# Side-chain changes in an antibody Fv against a Desulfovibrionaceae DUF3168 domain-containing protein

Target sequence: MLTLASAVDFETALLRTLREDAGLSALVGNKVFPLAIPAGNYLPCVTFQRLGGRPANTLAGPSGLEEIDLLIDAWARDYHEAKAVAKAVRAAMPPSGPWFSAHLIEDQDLYEDGTNYFRVNMEFKVWFLETE

Starting Fv: VH: DVQLQESGPSLVKPSQTLSLTCSVTGDDLDGDFWSWIRKFPGNRLEYMGYVDFGDFNYYNPSLKSRISITRDTSKNQYYLDLNSVTTEDTATYYCANFQLDYWGQGTLVTVSA VL: DIVLTQSPATLSVTPGNSVSLSCRASQSLEDVSHWYQQKSHESPRLLIKYQLTRESGIPSRFRGRGRGTRFRLSINSVETEDFGMYFCQQRRSRPITFGGGTKLEIK

Structure prediction before any mutation:
């Protein structure tokens, strides 16, 4: 099955990239969710949050290129698993890919006392070229 | 507390479709992804695929278009259909969640004339 | 597909002795390798994730180790309830695959 790299919004391109990646999907399947983990028992999983975006314009008008600040969290019930999922996320996020390019800016290991979940928070700078 | 139980025929003729049901208790189907695994004579295990809480399935490429995994949330059941079986499909079939930490008891399916 | 080769195919041991089961991968798994036990007439049971993390209820005599392409499951002081089949599994890349198994049996 061949998927063309155009005519979608960034969130759709991100979901395709992450869910189709052989390494990440071997760990989490399709458990990549916007913003929050759904109610239920879905660990290990990945969540993402678009923090904001800035269009890049040219003298000839809008370029269609957008700079996006993106958070991705890897969640698991044990630390080693959270780190393995995070590593798979970084490997799945392309430095130069057909839909977007992404660069890791920083990451942070966290622990959520209320749930006992382990979390690896990753901040990416993303460049996305939206096509119609 | 999650329990899975396979059901279906124990004997299937070549070229027919093997159809199995997994009944899930102790959790809703929407709470996880649900898998089928089989163990051949000689102890080889094969991960067959899963169904998620949407329509997005994964099937092991080794099974190509022969496999379909579907679900019915109103009955809290999910299903395996394997088309065009041969004697090489004789195996014990297990249902399990995606992480493979809850398994059914398994059901032996023999494919023979 | 990542091929996992387990050796030996059968391992005979007197209870109380220690054993080590081997699993070799056709390409690096880093540490994304797991171990399952299957006793006669039972379903597979997850023992160890990521070579180091024992599942709840798994005795400390079970230990995993390894990284890359070579992995071992150690069982210190084998008990009679430990006899059965042991499978390694990889979740490094789809499709998820298992080794051919090692049968642990009484000597």
């Amino acid at each position: 099955m061949l998927t063309l790299a155009s005519a979608v919004d960034f969130e759709t391109a991100l979901l395709r990239t992450l869910r189709e990646d052989a390494g990440l999907s071997a760990l989490v399947g399709n458990k990549v969710f916007p913003l929050a983990i759904p109610a239920g028992n879905y660990l290990p999983c990945v969540t993402f949050q678009r923090l904001g975006g800035r269009p890049a314009n040219t003298l000839a008008g809008p370029s269609g290129l957008e700079e996006i600040d993106l958070l991705i969290d890897a969640w698991a019930r044990d630390y080693h698993e959270a780190k393995a999922v995070a590593k798979a996320v970084r490997a799945a996020m392309p430095p130069s890919g057909p839909w977007f390019s992404a660069h890791l800016i920083e990451d942070q290991d966290l622990y959520e006392d209320g749930t006992n979940y382990f979390r690896v928070n990753m901040e990416f700078k993303v460049w996305f070229l939206e096509t119609e | 507390d999650v329990q899975l139980q396979e059901s279906g025929p124990s004997l299937v003729k070549p070229s027919q479709t093997l159809s199995l049901t997994c009944s899930v208790t102790g959790d809703d189907l929407d709470g996880d992804f649900w898998s089928w695994i089989r163990k051949f004579p000689g102890n080889r295990l094969e991960y067959m695929g899963y169904v998620d809480f949407g329509d997005f399935n994964y099937y092991n490429p080794s099974l190509k278009s022969r496999i379909s995994i579907t679900r019915d949330t109103s009955k809290n059941q999910y299903y395996l259909d394997l088309n065009s079986v041969t004697t090489e499909d004789t195996a014990t079939y297990y249902c399990a969640n995606f992480q493979l930490d809850y398994w059914g008891q398994g059901t032996l399916v023999t494919v023979s004339a | 597909d990542i091929v996992l080769t387990q050796s030996p195919a059968t391992l005979s041991v007197t209870p109380g002795n220690s054993v080590s089961l081997s699993c070799r991968a056709s390409q690096s798994l880093e540490d994304v390798s797991h171990w399952y036990q299957q006793k006669s007439h039972e379903s597979p049971r997850l023992l160890i994730k990521y070579q180091l993390t024992r599942e709840s209820g798994i005795p400390s005599r079970f230990r995993g180790r390894g990284r890359g392409t070579r992995f071992r499951l150690s069982i210190n002081s084998v008990e009679t309830e430990d006899f059965g089949m042991y499978f390694c599994q990889q979740r490094r890349s789809r499709p998820i695959t298992f080794g051919g198994g090692t049968k642990l049996e009484i000597k």

The site on this DUF3168 protein comprised a helical stretch around A22–V28, the G29–K31 loop, a loop around Y42, and a helix bearing H80, E81 and A84. VH mainly faced the loops and VL the helices. Binder residues are marked VH or VL and numbered sequentially along each chain; unmarked residues belong to the target.

All structures and binding changes were computed, and none was confirmed by measurement. Each design was compared with the reference, the best design up to that point, which was initially the starting Fv.

## VH Y50E and VL R91P

VH Y50, in CDR-H2, hydrogen-bonded to N30. VL R91, in CDR-L3, lay against A26 and hydrogen-bonded to its backbone. Given both changes, the design was expected to fall far short of the reference in binding.

No reliable pose emerged. Proline cannot donate a hydrogen bond and constrains the backbone, while glutamate replaces an aromatic ring with a charge. Either could have been responsible.

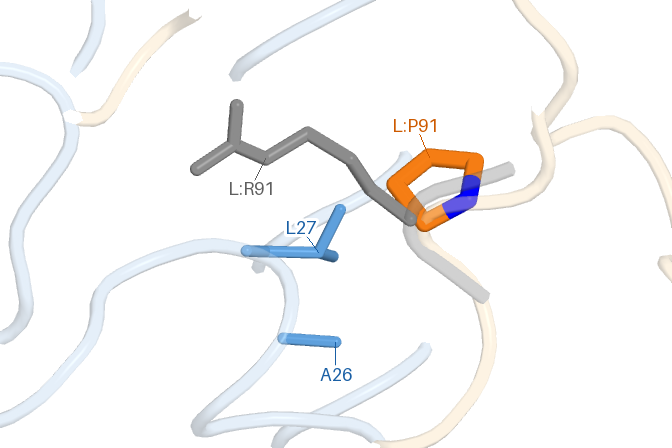
VL R91P beside target A26 and L27, with the old side chain gray, the new one orange and target residues blue. These views use one predicted model apiece and draw its polar contacts as dashes; a bond that most other predictions lack is treated as absent in the text.

## VH Q99A and VL R94I

VH Q99, in CDR-H3, hydrogen-bonded to the L27 backbone and rested on P44. VL R94, in CDR-L3, made a backbone-to-backbone hydrogen bond with A22, hydrogen-bonded to S25, and lay across S25 and A26. If both changes were made, binding would probably be severely compromised.

The complex could not be modelled with confidence. Both changes removed hydrogen-bonding side chains, and their effects could not be separated.

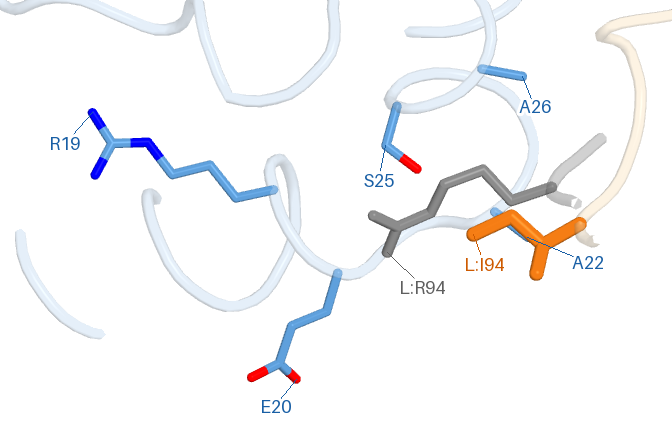
VL R94I, overlaid on the reference pose, near target R19, E20, A22, S25 and A26.

## VL R94V

Here VL R94, which contacted A22, S25 and A26, was changed alone. The change greatly hurt predicted binding.

Again the pose was uncertain. Valine is short and branches next to the backbone, so it may have fitted poorly where arginine had extended along the helix. Isoleucine shares that branching and might explain the preceding result without any contribution from VH Q99A.

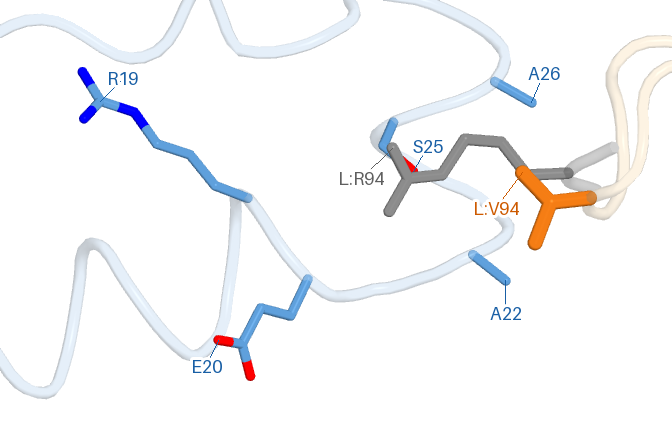
VL R94V, overlaid on the reference pose, near target R19, E20, A22, S25 and A26.

## VL Y50V

VL Y50, in CDR-L2, packed against L27, H80, E81 and A84. Predicted affinity after the change stood below that of the reference.

Valine reached only E81, and VL D31 lost its hydrogen bond and packing with H80. The broad ring had probably filled the space between the two helices and supported the neighboring contact.

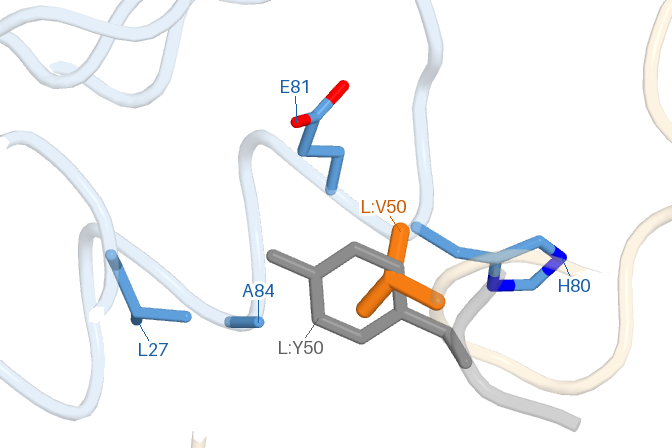
VL Y50V with target L27, H80, E81 and A84.

## VL S93G

VL S93, in CDR-L3, only grazed A22, G23 and A26. Applied to the reference, the change was predicted to disfavor binding.

Glycine remained in slight contact with A22 and A26, but the adjacent VL R94 lost its backbone hydrogen bond with A22. Added flexibility may have loosened the loop, which would explain a cost at a position with so little direct contact.

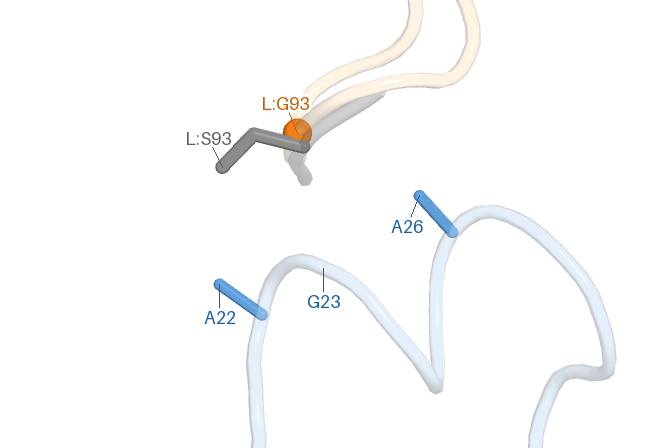
VL S93G with target A22, G23 and A26.

## VH G31N and VH F33D

Both positions lay in CDR-H1. VH G31 brushed N41 and Y42, while VH F33 packed against G29, N30 and K31. Under the two changes, modelled binding was better, and this design became the reference.

VH D33 formed a salt bridge with K31, and VH N31 lightly touched G40 and N41. VH F53 gained packing on N30 and K31, while VH F56 lost its contact with N30. An acidic residue plausibly suited this polar, lysine-bearing loop better than phenylalanine, although neither change was tested alone.

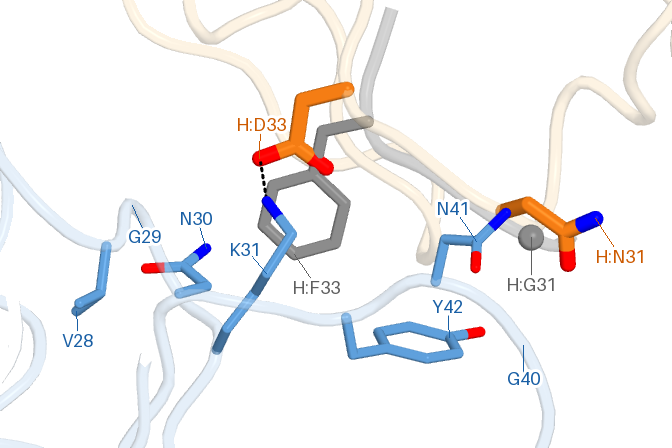
VH F33D and VH G31N with target V28–K31 and G40–Y42.

## VL R92S

VL R92, in CDR-L3, had only marginal contact with A22, G23 and A26. Given serine there, the design was expected to roughly equal the reference in binding, and the change was not kept.

Serine grazed the same residues, suggesting that the arginine's length and charge contributed little.

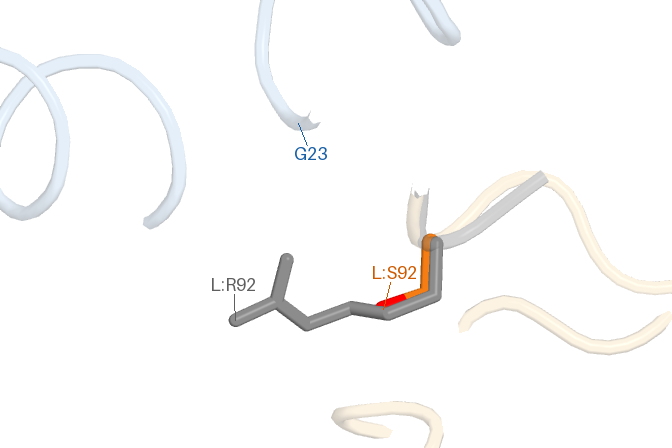
VL R92S beside target G23.

## VL R94M

VL R94 still lay across S25 and A26, with hydrogen bonds to S25 and the A22 backbone. If methionine replaced it, binding would probably be almost untouched. The reference was retained.

Methionine lost the S25 hydrogen bond but kept the backbone bond and packed on A22, S25 and A26. VH Y50, VH D52 and VH F98 gained packing on G29, N30 and A26, respectively, while VH F53 lost it on N30. Set against the valine result, obtained on the earlier reference, this suggested that a long, unbranched side chain mattered more than charge.

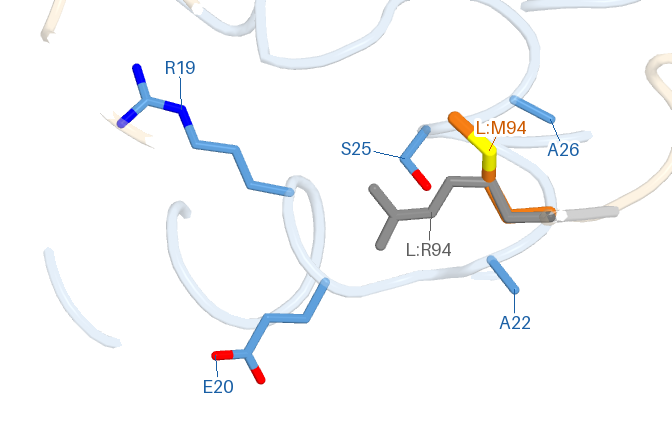
VL R94M with target R19, E20, A22, S25 and A26.

## VL R92Q

Glutamine was placed at VL R92, which skirted A22, G23 and A26. It neither helped nor hurt predicted binding appreciably and was not adopted.

The same faint contacts remained, again suggesting a tolerant position. Elsewhere, VH D33 exchanged its K31 salt bridge for a hydrogen bond to the N30 backbone, and VH Y50 gained packing on G29 and N30.

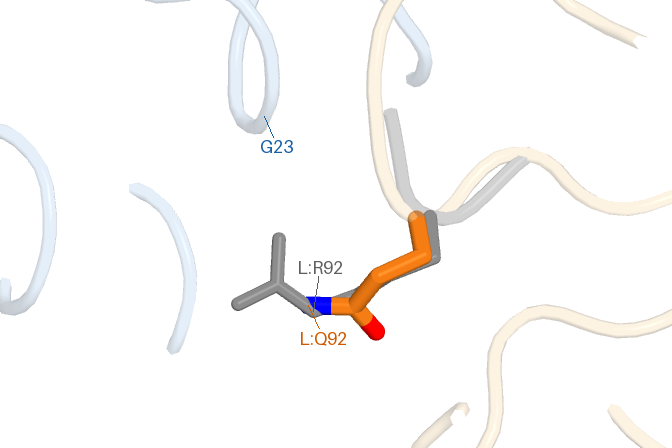
VL R92Q beside target G23.

## VL S93R

VL S93, lightly touching A22, G23 and A26, was changed to arginine. Predicted affinity stood about level with that of the reference, which was kept.

Arginine touched those residues just as lightly, while VH D33, VH Y50 and VH D52 gained contacts with N30. Tolerance of so large a residue supported the inference that glycine's cost had come from backbone flexibility.

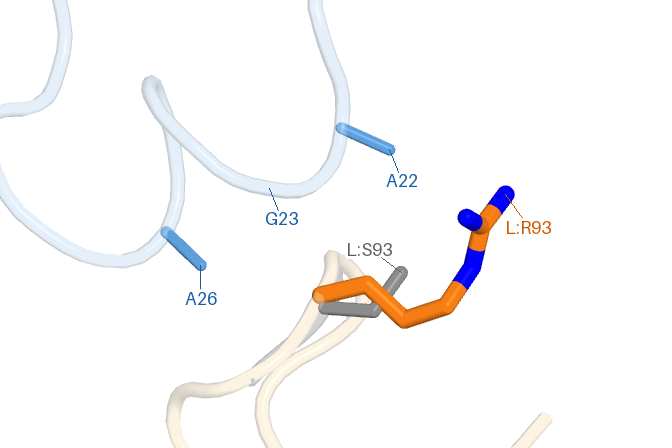
VL S93R with target A22, G23 and A26.

## VL R94K

Lysine replaced VL R94 at its contact with A22, S25 and A26. Applied to the reference, the change was computed to be essentially binding-neutral and was not carried forward.

Lysine reproduced both hydrogen bonds and the packing. Like arginine and methionine, it is long and unbranched near the backbone, which was probably what this position required.

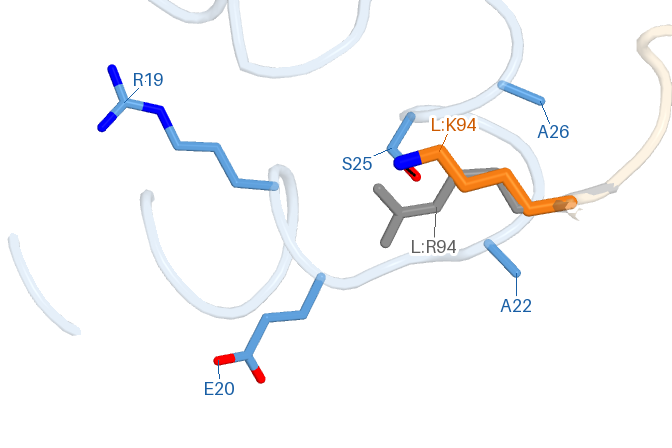
VL R94K with target R19, E20, A22, S25 and A26.

## VH D33E

VH D33 formed a salt bridge with K31 in the reference. Under the change to glutamate, predicted binding was better, and this design became the reference.

VH E33 lacked the salt bridge, but it packed on G29, N30 and K31 and hydrogen-bonded to the N30 backbone. VH Y50 gained a hydrogen bond to N30, and both it and VH D52 gained packing there. The extra methylene apparently let one residue combine phenylalanine's coverage of the loop with a polar contact.

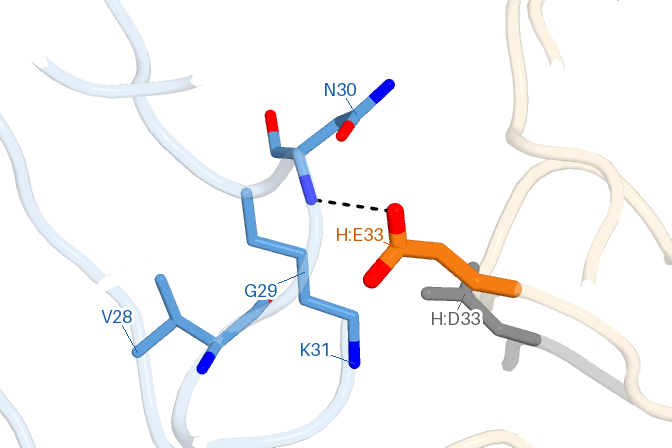
VH D33E with target V28, G29, N30 and K31.

## VH D27I and VL T53D

VH D27, in CDR-H1, hydrogen-bonded to Y42 and packed against it. VL T53, in CDR-L2, only just reached D78. Given both changes, the design was expected to roughly equal the reference in binding, and neither was kept.

VH I27 made no stable target contact, and VL D53 sat close to the like charge of D78. However, VL K49 gained a salt bridge with D78. That gain may have offset the apparent costs, or all these effects may have been small.

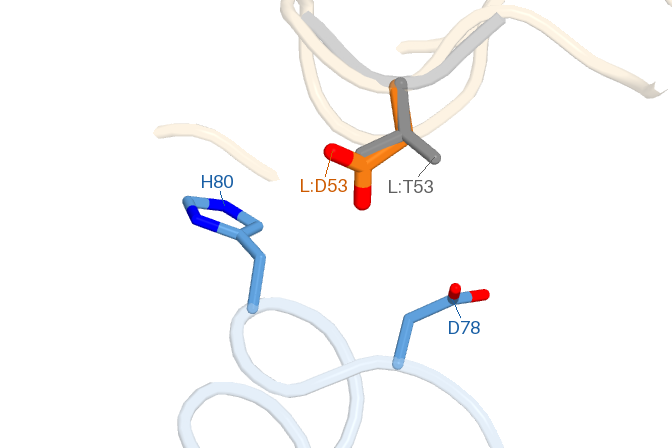
VL T53D with target D78 and H80.

## VH D32L

VH D32, in CDR-H1, formed a salt bridge with K31 and packed on Y42. If leucine replaced it, binding would probably be compromised, so the reference was retained.

Leucine packed only on N41, and VH Y50 lost its packing on N30. The loss of the charged partner for K31, together with the Y42 contact, was the likely cause.

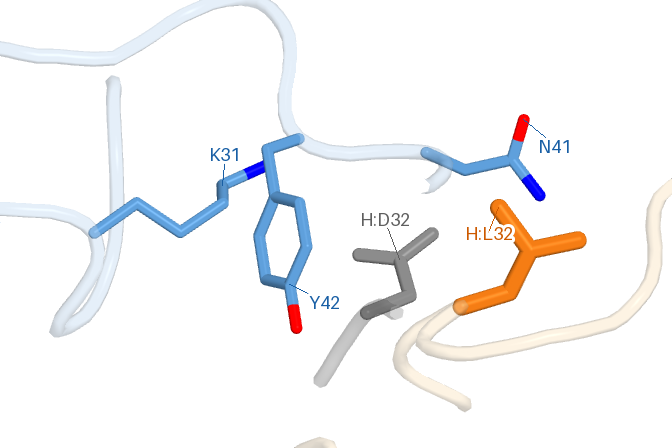
VH D32L with target K31, N41 and Y42.

## The resulting design and the target's preferences

The best design overall carried VH G31N and VH F33E, the latter reached through aspartate. It was predicted to bind far better than the starting Fv, with a confidently modelled interface.

Final Fv: VH: DVQLQESGPSLVKPSQTLSLTCSVTGDDLDNDEWSWIRKFPGNRLEYMGYVDFGDFNYYNPSLKSRISITRDTSKNQYYLDLNSVTTEDTATYYCANFQLDYWGQGTLVTVSA VL: DIVLTQSPATLSVTPGNSVSLSCRASQSLEDVSHWYQQKSHESPRLLIKYQLTRESGIPSRFRGRGRGTRFRLSINSVETEDFGMYFCQQRRSRPITFGGGTKLEIK

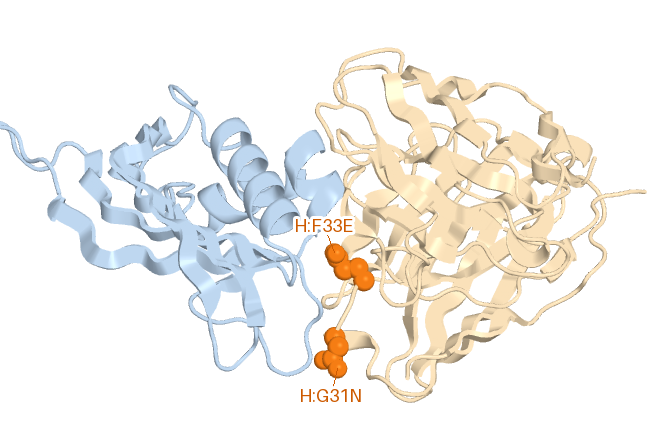
The final complex, with the target pale blue, the binder pale orange and side chains that differ from the start as orange spheres.

At the target's loops, the predictions favored acidic residues in CDR-H1: glutamate at VH 33 to cover G29–K31 and bond to the N30 backbone, and aspartate rather than leucine at VH 32 to pair with K31. VH Y50, VH D52 and VH F53 also surrounded N30. VH N31 packed on G40 and Y42 and made a backbone hydrogen bond with Y42, although its own contribution was never isolated.

At the helices, the predictions favored the large ring of VL Y50 over valine, and a long side chain at VL 94, whether arginine, lysine or methionine. VH F98, VH Q99 and VL R91 held the A26–G29 stretch, and VL K49 paired with E81, but none of these was changed alone. VL 92 tolerated serine and glutamine, and VL 93 tolerated arginine. The predictions argued against glycine at VL 93, valine and possibly isoleucine at VL 94, and the combination of VH Y50E with VL R91P.